Our target is a LURP-one-related family protein from Eubacteriales, or possibly one domain of it. The site we are looking at spans several strands and their neighbouring loops, and mixes aromatic, polar and charged side chains.

Here is the target: MTKLYIKQKVFSFGDKYNIFNEAGQPVFTVQGEVFTFGAKIHLYDATGAEIFFIQQKLFRFLPEYHIYSGNTLRAIIKKQFSFFTPKLNIQSEFGDYTFVGNLFGMDFSILLDGITVGELHKIWLSWGDSYELSINNDNDIPLFCALSIAIDHCIHNENNN

And here is the starting design, a 63-residue minibinder: SLSKEEIIILLIKKVTPVVKYSLKKIIELKKDDGNEQLIKSYEDDIKNAFEYLYDNSKYVLNN

Predicted structure:
């Protein structure tokens, strides 16, 4: 089980933010762009190389995000209409993931083809409100960081402008 | 309170930084191969900025 710590709303103000492991070491960097129509968010590894580009798609009935590695589309995230709990579906080359929130939107269960593979929990850290991402080591860890960032944007951007 | 003209001028001021930034990024990204999806994302921003300006200007002028 891998645990990573992701600051909420890392897409604000154009600053770079680190993603930390349990030892407090930075393992990834996140940067949102400022002068864009819809969110553009970059995920970098520890060397500064870009792993993923996260693009919010505009003019959709429900919130939708695309994740790219270079020119290759790796995942499509679509929020579903859900009566009781927030639900997001992810189409990817590794299978169909689902993030299912609780009644208060504080935590998400992460499912791959209906099987629980991890969790995303809201926590309070000294540098601000954060998520703890817990995912088994057999999964693409950087991809789940990108998914968590997109989902955080989706939750905190109620109007999808 | 703002006049219709003043509102439209503010709309122009709102989209101008997006268009300028996006053009700058496209020029830089075209220096190397392999940036086609990033380039498209900025081209989409330019298109959406002009559509935003057009649609909102029409709304203001008609109301």
């Amino acid at each position: 089980m891998t645990k990573l710590y992701i600051k909420q709303k890392v897409f604000s103000f154009g600053d770079k933010y680190n993603i930390f492991n349990e030892a407090g070491q930075p393992v990834f960097t996140v940067q949102g762009e400022v002068f864009t129509f819809g969110a553009k968010i970059h995920l970098y590894d520890a060397t500064g190389a870009e792993i993923f580009f996260i693009q919010q798609k505009l003019f959709r009935f429900l919130p939708e995000y695309h994740i790219y590695s270079g020119n290759t589309l790796r995942a499509i995230i679509k929020k579903q209409f859900s009566f009781f709990t927030p639900k997001l579906n992810i189409q990817s080359e590794f299978g169909d993931y689902t993030f299912v929130g609780n009644l208060f939107g504080m935590d998400f269960s992460i499912l791959l083809d209906g099987i629980t593979v991890g969790e995303l929990h809201k926590i309070w850290l000294s540098w601000g409100d954060s998520y703890e991402l817990s995912i088994n080591n057999d999964n693409d860890i950087p991809l789940f960081c990108a998914l968590s960032i997109a989902i955080d944007h989706c939750i905190h951007n109620e109007n999808n402008n | 309170s703002l006049s219709k003209e003043e509102i439209i001028i503010l709309l122009i001021k709102k989209v101008t930084p997006v268009v300028k930034y996006s053009l700058k990024k496209i020029i830089e990204l075209k220096k190397d191969d392999g940036n086609e999806q990033l380039i498209k994302s900025y081209e989409d921003d330019i298109k959406n900025a002009f559509e935003y300006l057009y649609d909102n200007s029409k709304y203001v002028l008609n109301n």

Every structure we discuss, and every gain, loss or tie, is a computational estimate rather than a measurement.

At the start, the binder's first helix rests Pro17 and Tyr21 on target Phe35, and Val18 on target Phe37. Its second helix stretches from target Asn71, past Phe53 and Lys40, to Phe37 and Phe59. We compare each design with the current lead, the best so far, from which it is made.

We begin with Asp45→Lys, and this variant is predicted to be a worse binder than the starting design. Binder Asp45, in the second helix, forms a salt bridge with target Lys40 and a hydrogen bond to the backbone of target Phe37. Lysine cannot accept that bond and brings like charges together, which may be why the variant cannot be placed reliably on the target.

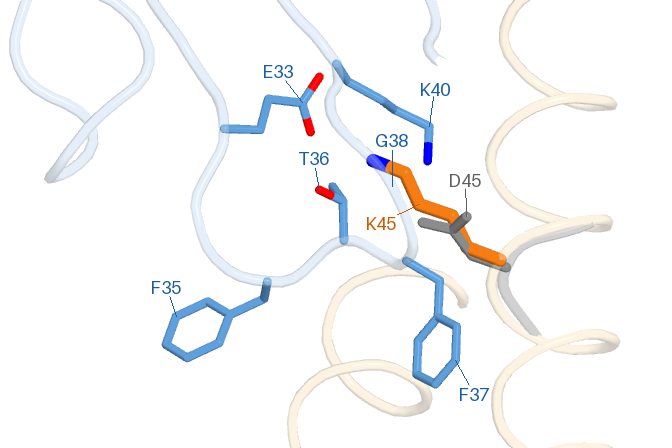
Asp45→Lys near target Thr36, Phe37 and Lys40, with the old side chain gray, the new one orange and target residues blue. In every panel, a dashed line is a polar contact in that particular model; only those that persist from model to model count as bonds in the text.

Next the binder is changed by Asn35→Thr/Glu36→Ser/Tyr42→Asn, and predicted binding is impaired. In the lead, binder Asn35 grazes target Asn71 from the loop, and binder Glu36 hydrogen-bonds to it. Binder Tyr42 hydrogen-bonds to target Glu33 and lies against target Lys40. The new contacts are uncertain, and although losing the ring could matter, we cannot separate the changes.

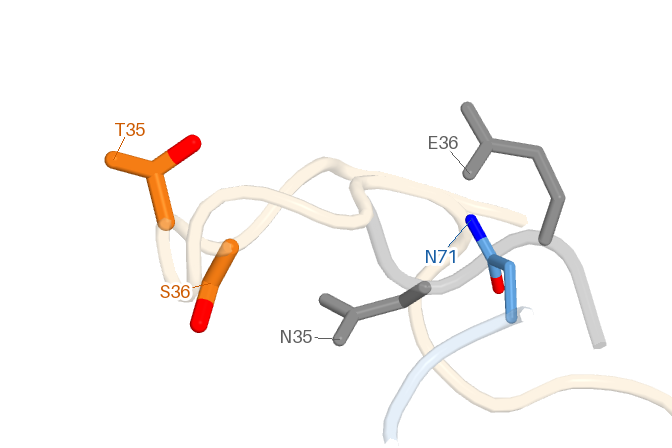
Glu36→Ser and Asn35→Thr beside target Asn71.

Relative to the current lead, Ser41→Asn/Tyr42→Asn/Tyr52→Gln is expected to give a poorer binder. Binder Ser41 fits against target Lys40 and Phe53, while the tyrosines cover target Glu33, Lys40 and Phe37. No trustworthy arrangement emerges for the variant. Crowding at position 41 and the loss of aromatic surface are both plausible causes.

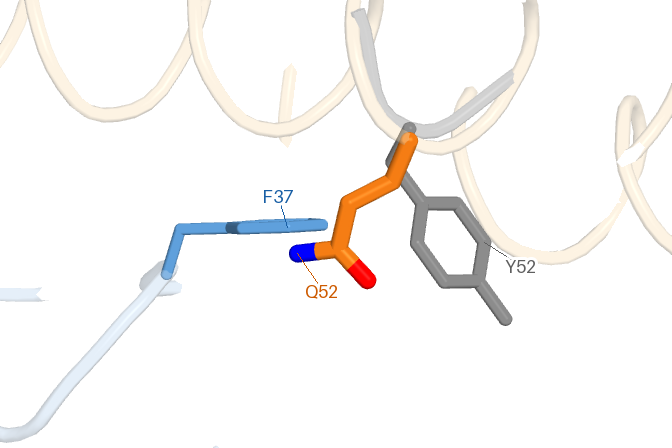
Tyr52→Gln beside target Phe37.

The Tyr52→Leu variant is modelled as about as good a binder as the current lead. The tyrosine, in the second helix, leans on target Phe37, whereas leucine finds no lasting contact. Binder Gln37 also loses its hydrogen bond to target Gln55, and binder Asp45 its packing on target Thr36. These contacts appear dispensable here, but with no gain we keep tyrosine.

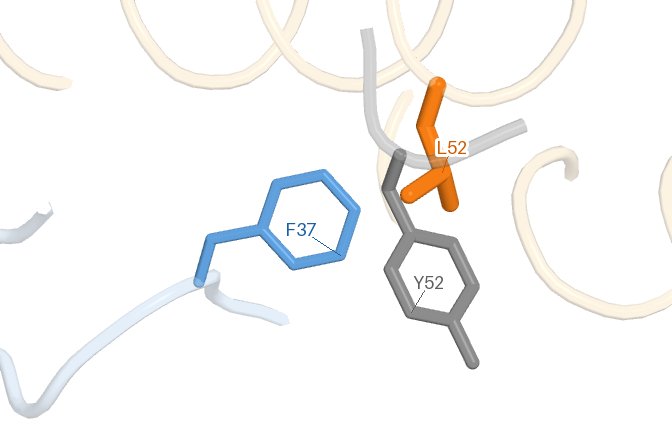
Tyr52→Leu next to target Phe37.

Now we change the binder by Pro17→Lys/Gln37→Leu/Ser41→Met, and computed binding weakens. Binder Pro17 ordinarily sits on target Phe35, and binder Gln37 hydrogen-bonds to target Gln55 and Tyr68. A leucine side chain cannot make those bonds, and methionine needs more room than serine beside target Lys40 and Phe53. With the variant's placement unresolved, any of these changes could be responsible.

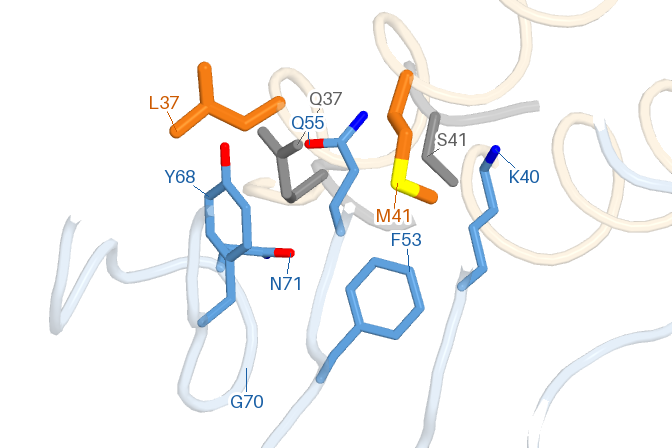
Gln37→Leu and Ser41→Met among target Lys40, Phe53, Gln55 and Tyr68.

Compared with the current lead, Asp45→Tyr makes a poorer binder in the prediction. A bulky, neutral ring replaces the carboxylate that pairs with target Lys40, and no convincing complex results. Since lysine and tyrosine both do worse, the likely requirement is the small, negatively charged side chain itself.

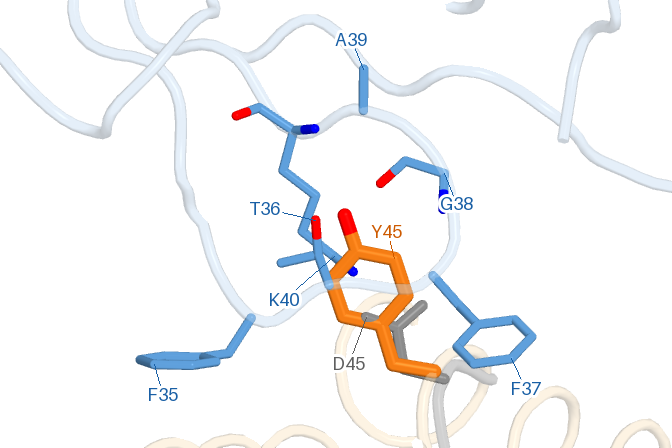
Asp45→Tyr near target Thr36, Phe37 and Lys40.

The Glu36→Lys/Tyr42→Phe/Ala49→Gly variant is predicted to bind less well than the current lead. Phenylalanine lacks the hydroxyl that bonds to target Glu33, and lysine reverses a charge beside target Asn71. Glycine removes the methyl group touching target Phe37 and tends to loosen a helix. We cannot tell where this variant sits, or which change costs most.

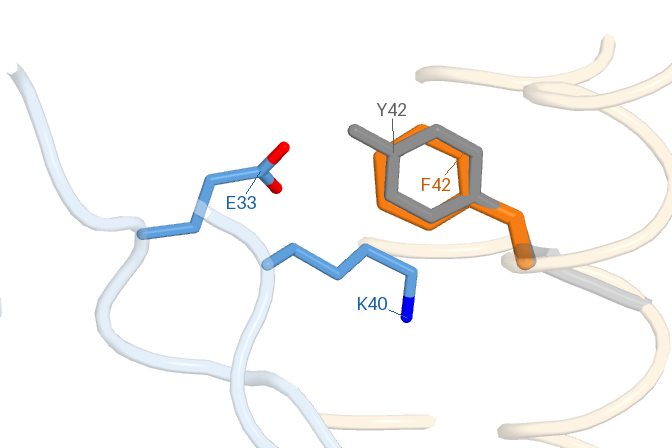
Tyr42→Phe with target Glu33 and Lys40.

Change the binder by Tyr52→Ile, and what follows is essentially no net effect on modelled binding. Isoleucine lies against target Phe37, as tyrosine does. Recall that leucine loses this contact and also ties, so it probably contributes little. The starting design remains our lead.

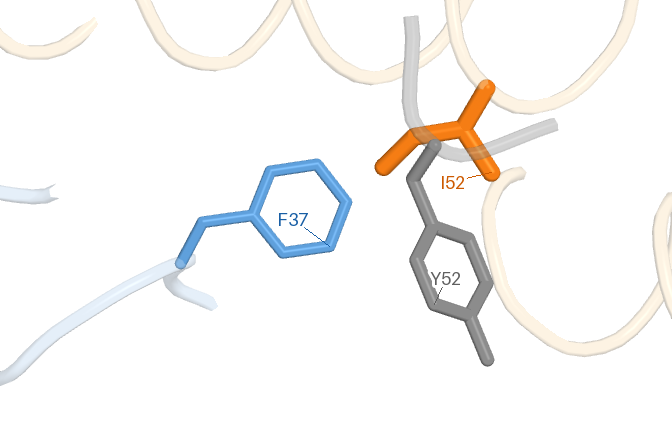
Tyr52→Ile alongside target Phe37.

Relative to that lead, Gly34→Gln/Tyr42→Trp/Ala49→Leu gives a poorer predicted binder. Binder Gly34, in the loop, hydrogen-bonds through its backbone to target Asn71. Binder Tyr42 meets target Glu33 and Lys40, and binder Ala49 meets target Phe37. Every replacement is larger, so crowding or a less flexible loop could be the cause, but we have no dependable geometry to check.

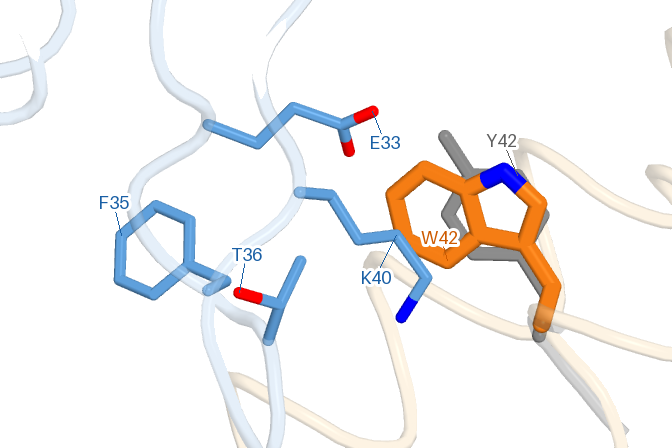
Tyr42→Trp near target Glu33, Phe35 and Lys40.

The Asn48→Asp variant is predicted to be a far better binder than the current lead. Asparagine, in the second helix, rests against target Phe37 and Phe59. Aspartate is nearly the same size but negatively charged, and it forms salt bridges with target Lys57 and Arg60, a likely source of the gain.

The whole binder also shifts. Its Lys14 and Val15 now reach target Phe59, and its Val18 reaches target Leu58. In exchange, binder Pro17 leaves target Phe35, binder Tyr21 loses its hydrogen bond to target Glu33, and binder Glu36 loses its backbone bond to target Asn71. We carry Asp48 forward.

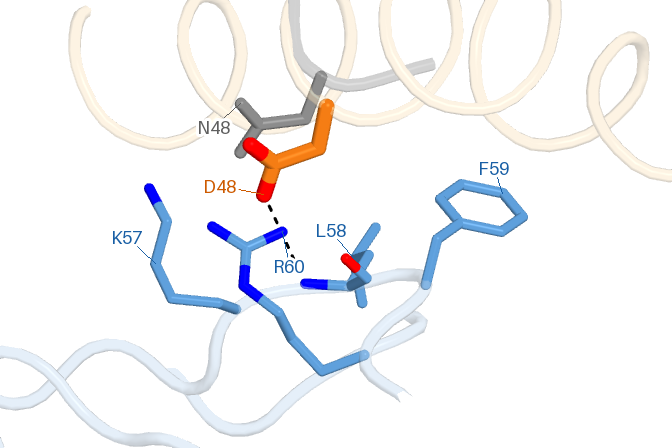
Asn48→Asp with target Lys57, Leu58, Phe59 and Arg60.

This binder is then changed by Ser41→Pro/Asp44→Ala/Asp45→Asn, and predicted binding is severely impaired. In the shifted lead, binder Ser41 hydrogen-bonds to target Lys40 and Gln55, binder Asp45 keeps its salt bridge to that lysine, and binder Asp44 only skims the surface. Proline can disrupt a helix, and asparagine cannot form a salt bridge. Either might explain why the variant finds no clear seat, though neither is tested alone.

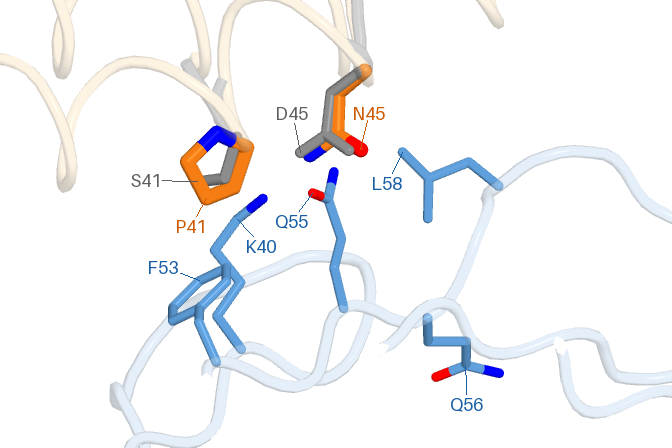
Ser41→Pro and Asp45→Asn near target Lys40, Phe53, Gln55 and Leu58.

Against the current lead, Lys14→Leu is expected to make a roughly equivalent binder. Both side chains reach from the first helix to lie on target Phe59. Lysine's hydrocarbon stem presumably already supplies what leucine offers, and lysine stays.

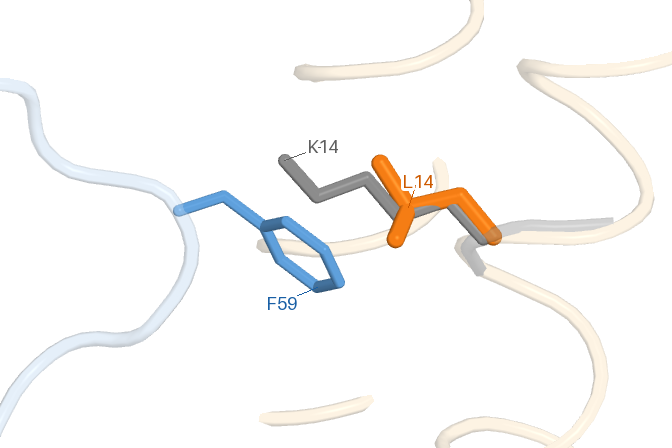
Lys14→Leu beside target Phe59.

The Pro17→Tyr/Ser41→Asn/Ala49→Met variant is computed to be a far worse binder than the current lead. Binder Pro17 now only brushes target Phe37, but binder Ser41 nestles against target Lys40 and Phe53, and binder Ala49 against target Phe59. Larger side chains may hold the helices off the surface. That remains a guess, because the changes come together and the variant's position is uncertain.

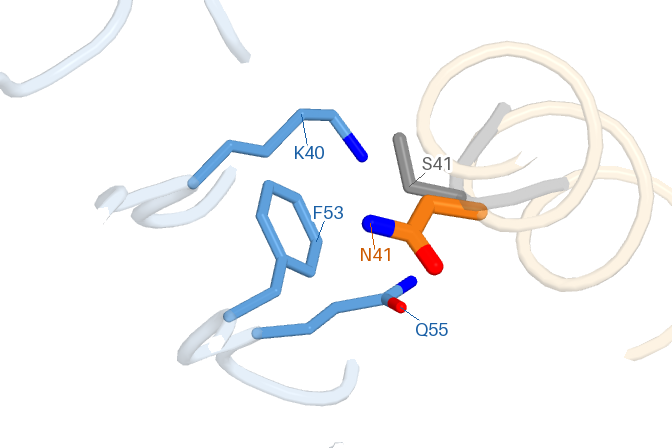
Ser41→Asn with target Lys40, Phe53 and Gln55.

When the binder is changed by Lys14→Gln, predicted binding stays about the same. Glutamine makes only glancing contact with target Phe59, where lysine lies against the ring. Taken with leucine, this suggests that neither charge nor close packing is essential at position 14. The lead is unchanged.

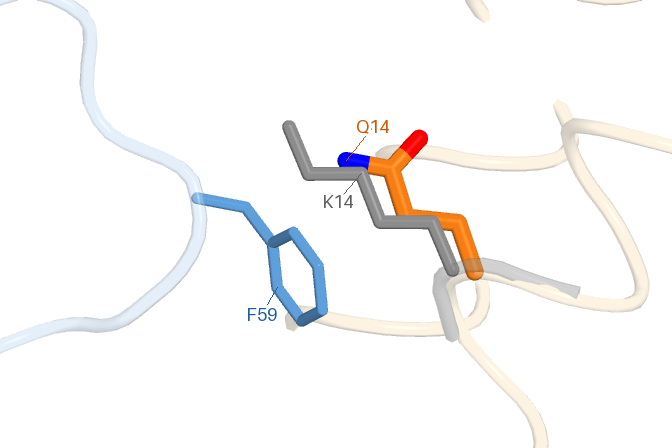
Lys14→Gln next to target Phe59.

Relative to the current lead, Val18→Ser makes a much poorer binder in the model. Valine, in the first helix, sits among target Phe37, Leu58 and Phe59. Serine still touches the phenylalanines but loses the leucine, and the binder moves. Its Lys14 leaves target Phe59, its Pro17 settles on target Phe37, and its Tyr21 trades target Phe35 for Glu33 and Thr36. A small polar side chain seems a poor fit for this greasy cluster, so valine stays.

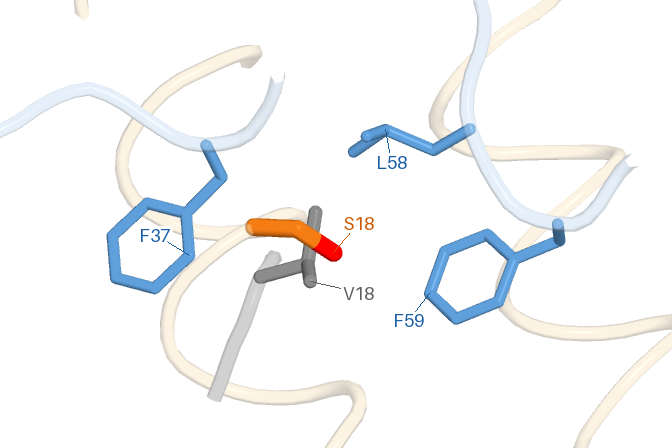
Val18→Ser among target Phe37, Leu58 and Phe59.

The Lys40→Phe/Asp44→Asn/Lys58→Ile variant is predicted to be a better binder than the current lead. All these changes lie in the second helix, so this Lys40 is the binder's own. It hardly reaches target Tyr68 and Asn71, whereas phenylalanine lays its ring against both. Binder Asp44 only skirts target Gln55, Lys57 and Tyr68, while asparagine, which can donate as well as accept, hydrogen-bonds to Gln55 and Tyr68. Binder position 58 has no persistent target contact before or after, so contacts cannot explain any part it plays.

Elsewhere, binder Gln37 gains a hydrogen bond to the backbone of target Gly70, and binder Asp48 gains packing on target Leu58. Binder Tyr21 and Leu38 lose packing on target Phe35 and Phe53 respectively, and binder Ser41 loses its backbone bond to target Lys40. A closer fit around target Tyr68 may explain the gain, but no single change can take the credit. We keep them all.

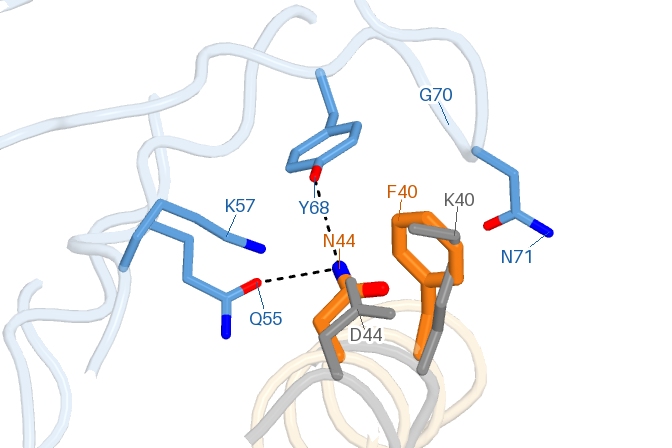
Asp44→Asn and Lys40→Phe near target Gln55, Tyr68 and Asn71.

That makes Lys40→Phe/Asp44→Asn/Asn48→Asp/Lys58→Ile our best design overall. It is predicted to bind far better than the start, with a confidently modelled interface.

Its sequence is: SLSKEEIIILLIKKVTPVVKYSLKKIIELKKDDGNEQLIFSYENDIKDAFEYLYDNSIYVLNN

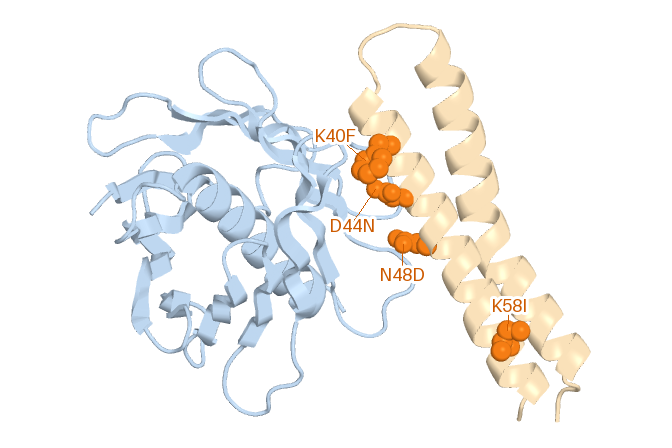
The whole final complex, with the target pale blue, the binder pale orange and side chains that differ from the start as orange spheres.

So what does this target want? The predictions favor small acidic side chains along the binder's second helix: Asp48 facing target Lys57 and Arg60, and Asp45 facing target Lys40. On the first helix, they favor a hydrophobic residue such as Val18 against target Phe37, Leu58 and Phe59. Single changes support each of these choices. They also favor an aromatic ring at binder position 40 and an amide at 44, both near target Tyr68, though only as a package with Ile58.

Binder position 14 is tolerant, as is 52 when tested before the shift. Avoid lysine or a bulky neutral ring at 45, and a small polar residue at 18. Finally, be cautious with the binder's small Ser41 and Ala49 and its aromatic Tyr42: every design that alters them is predicted to bind worse, although none alters one of them alone.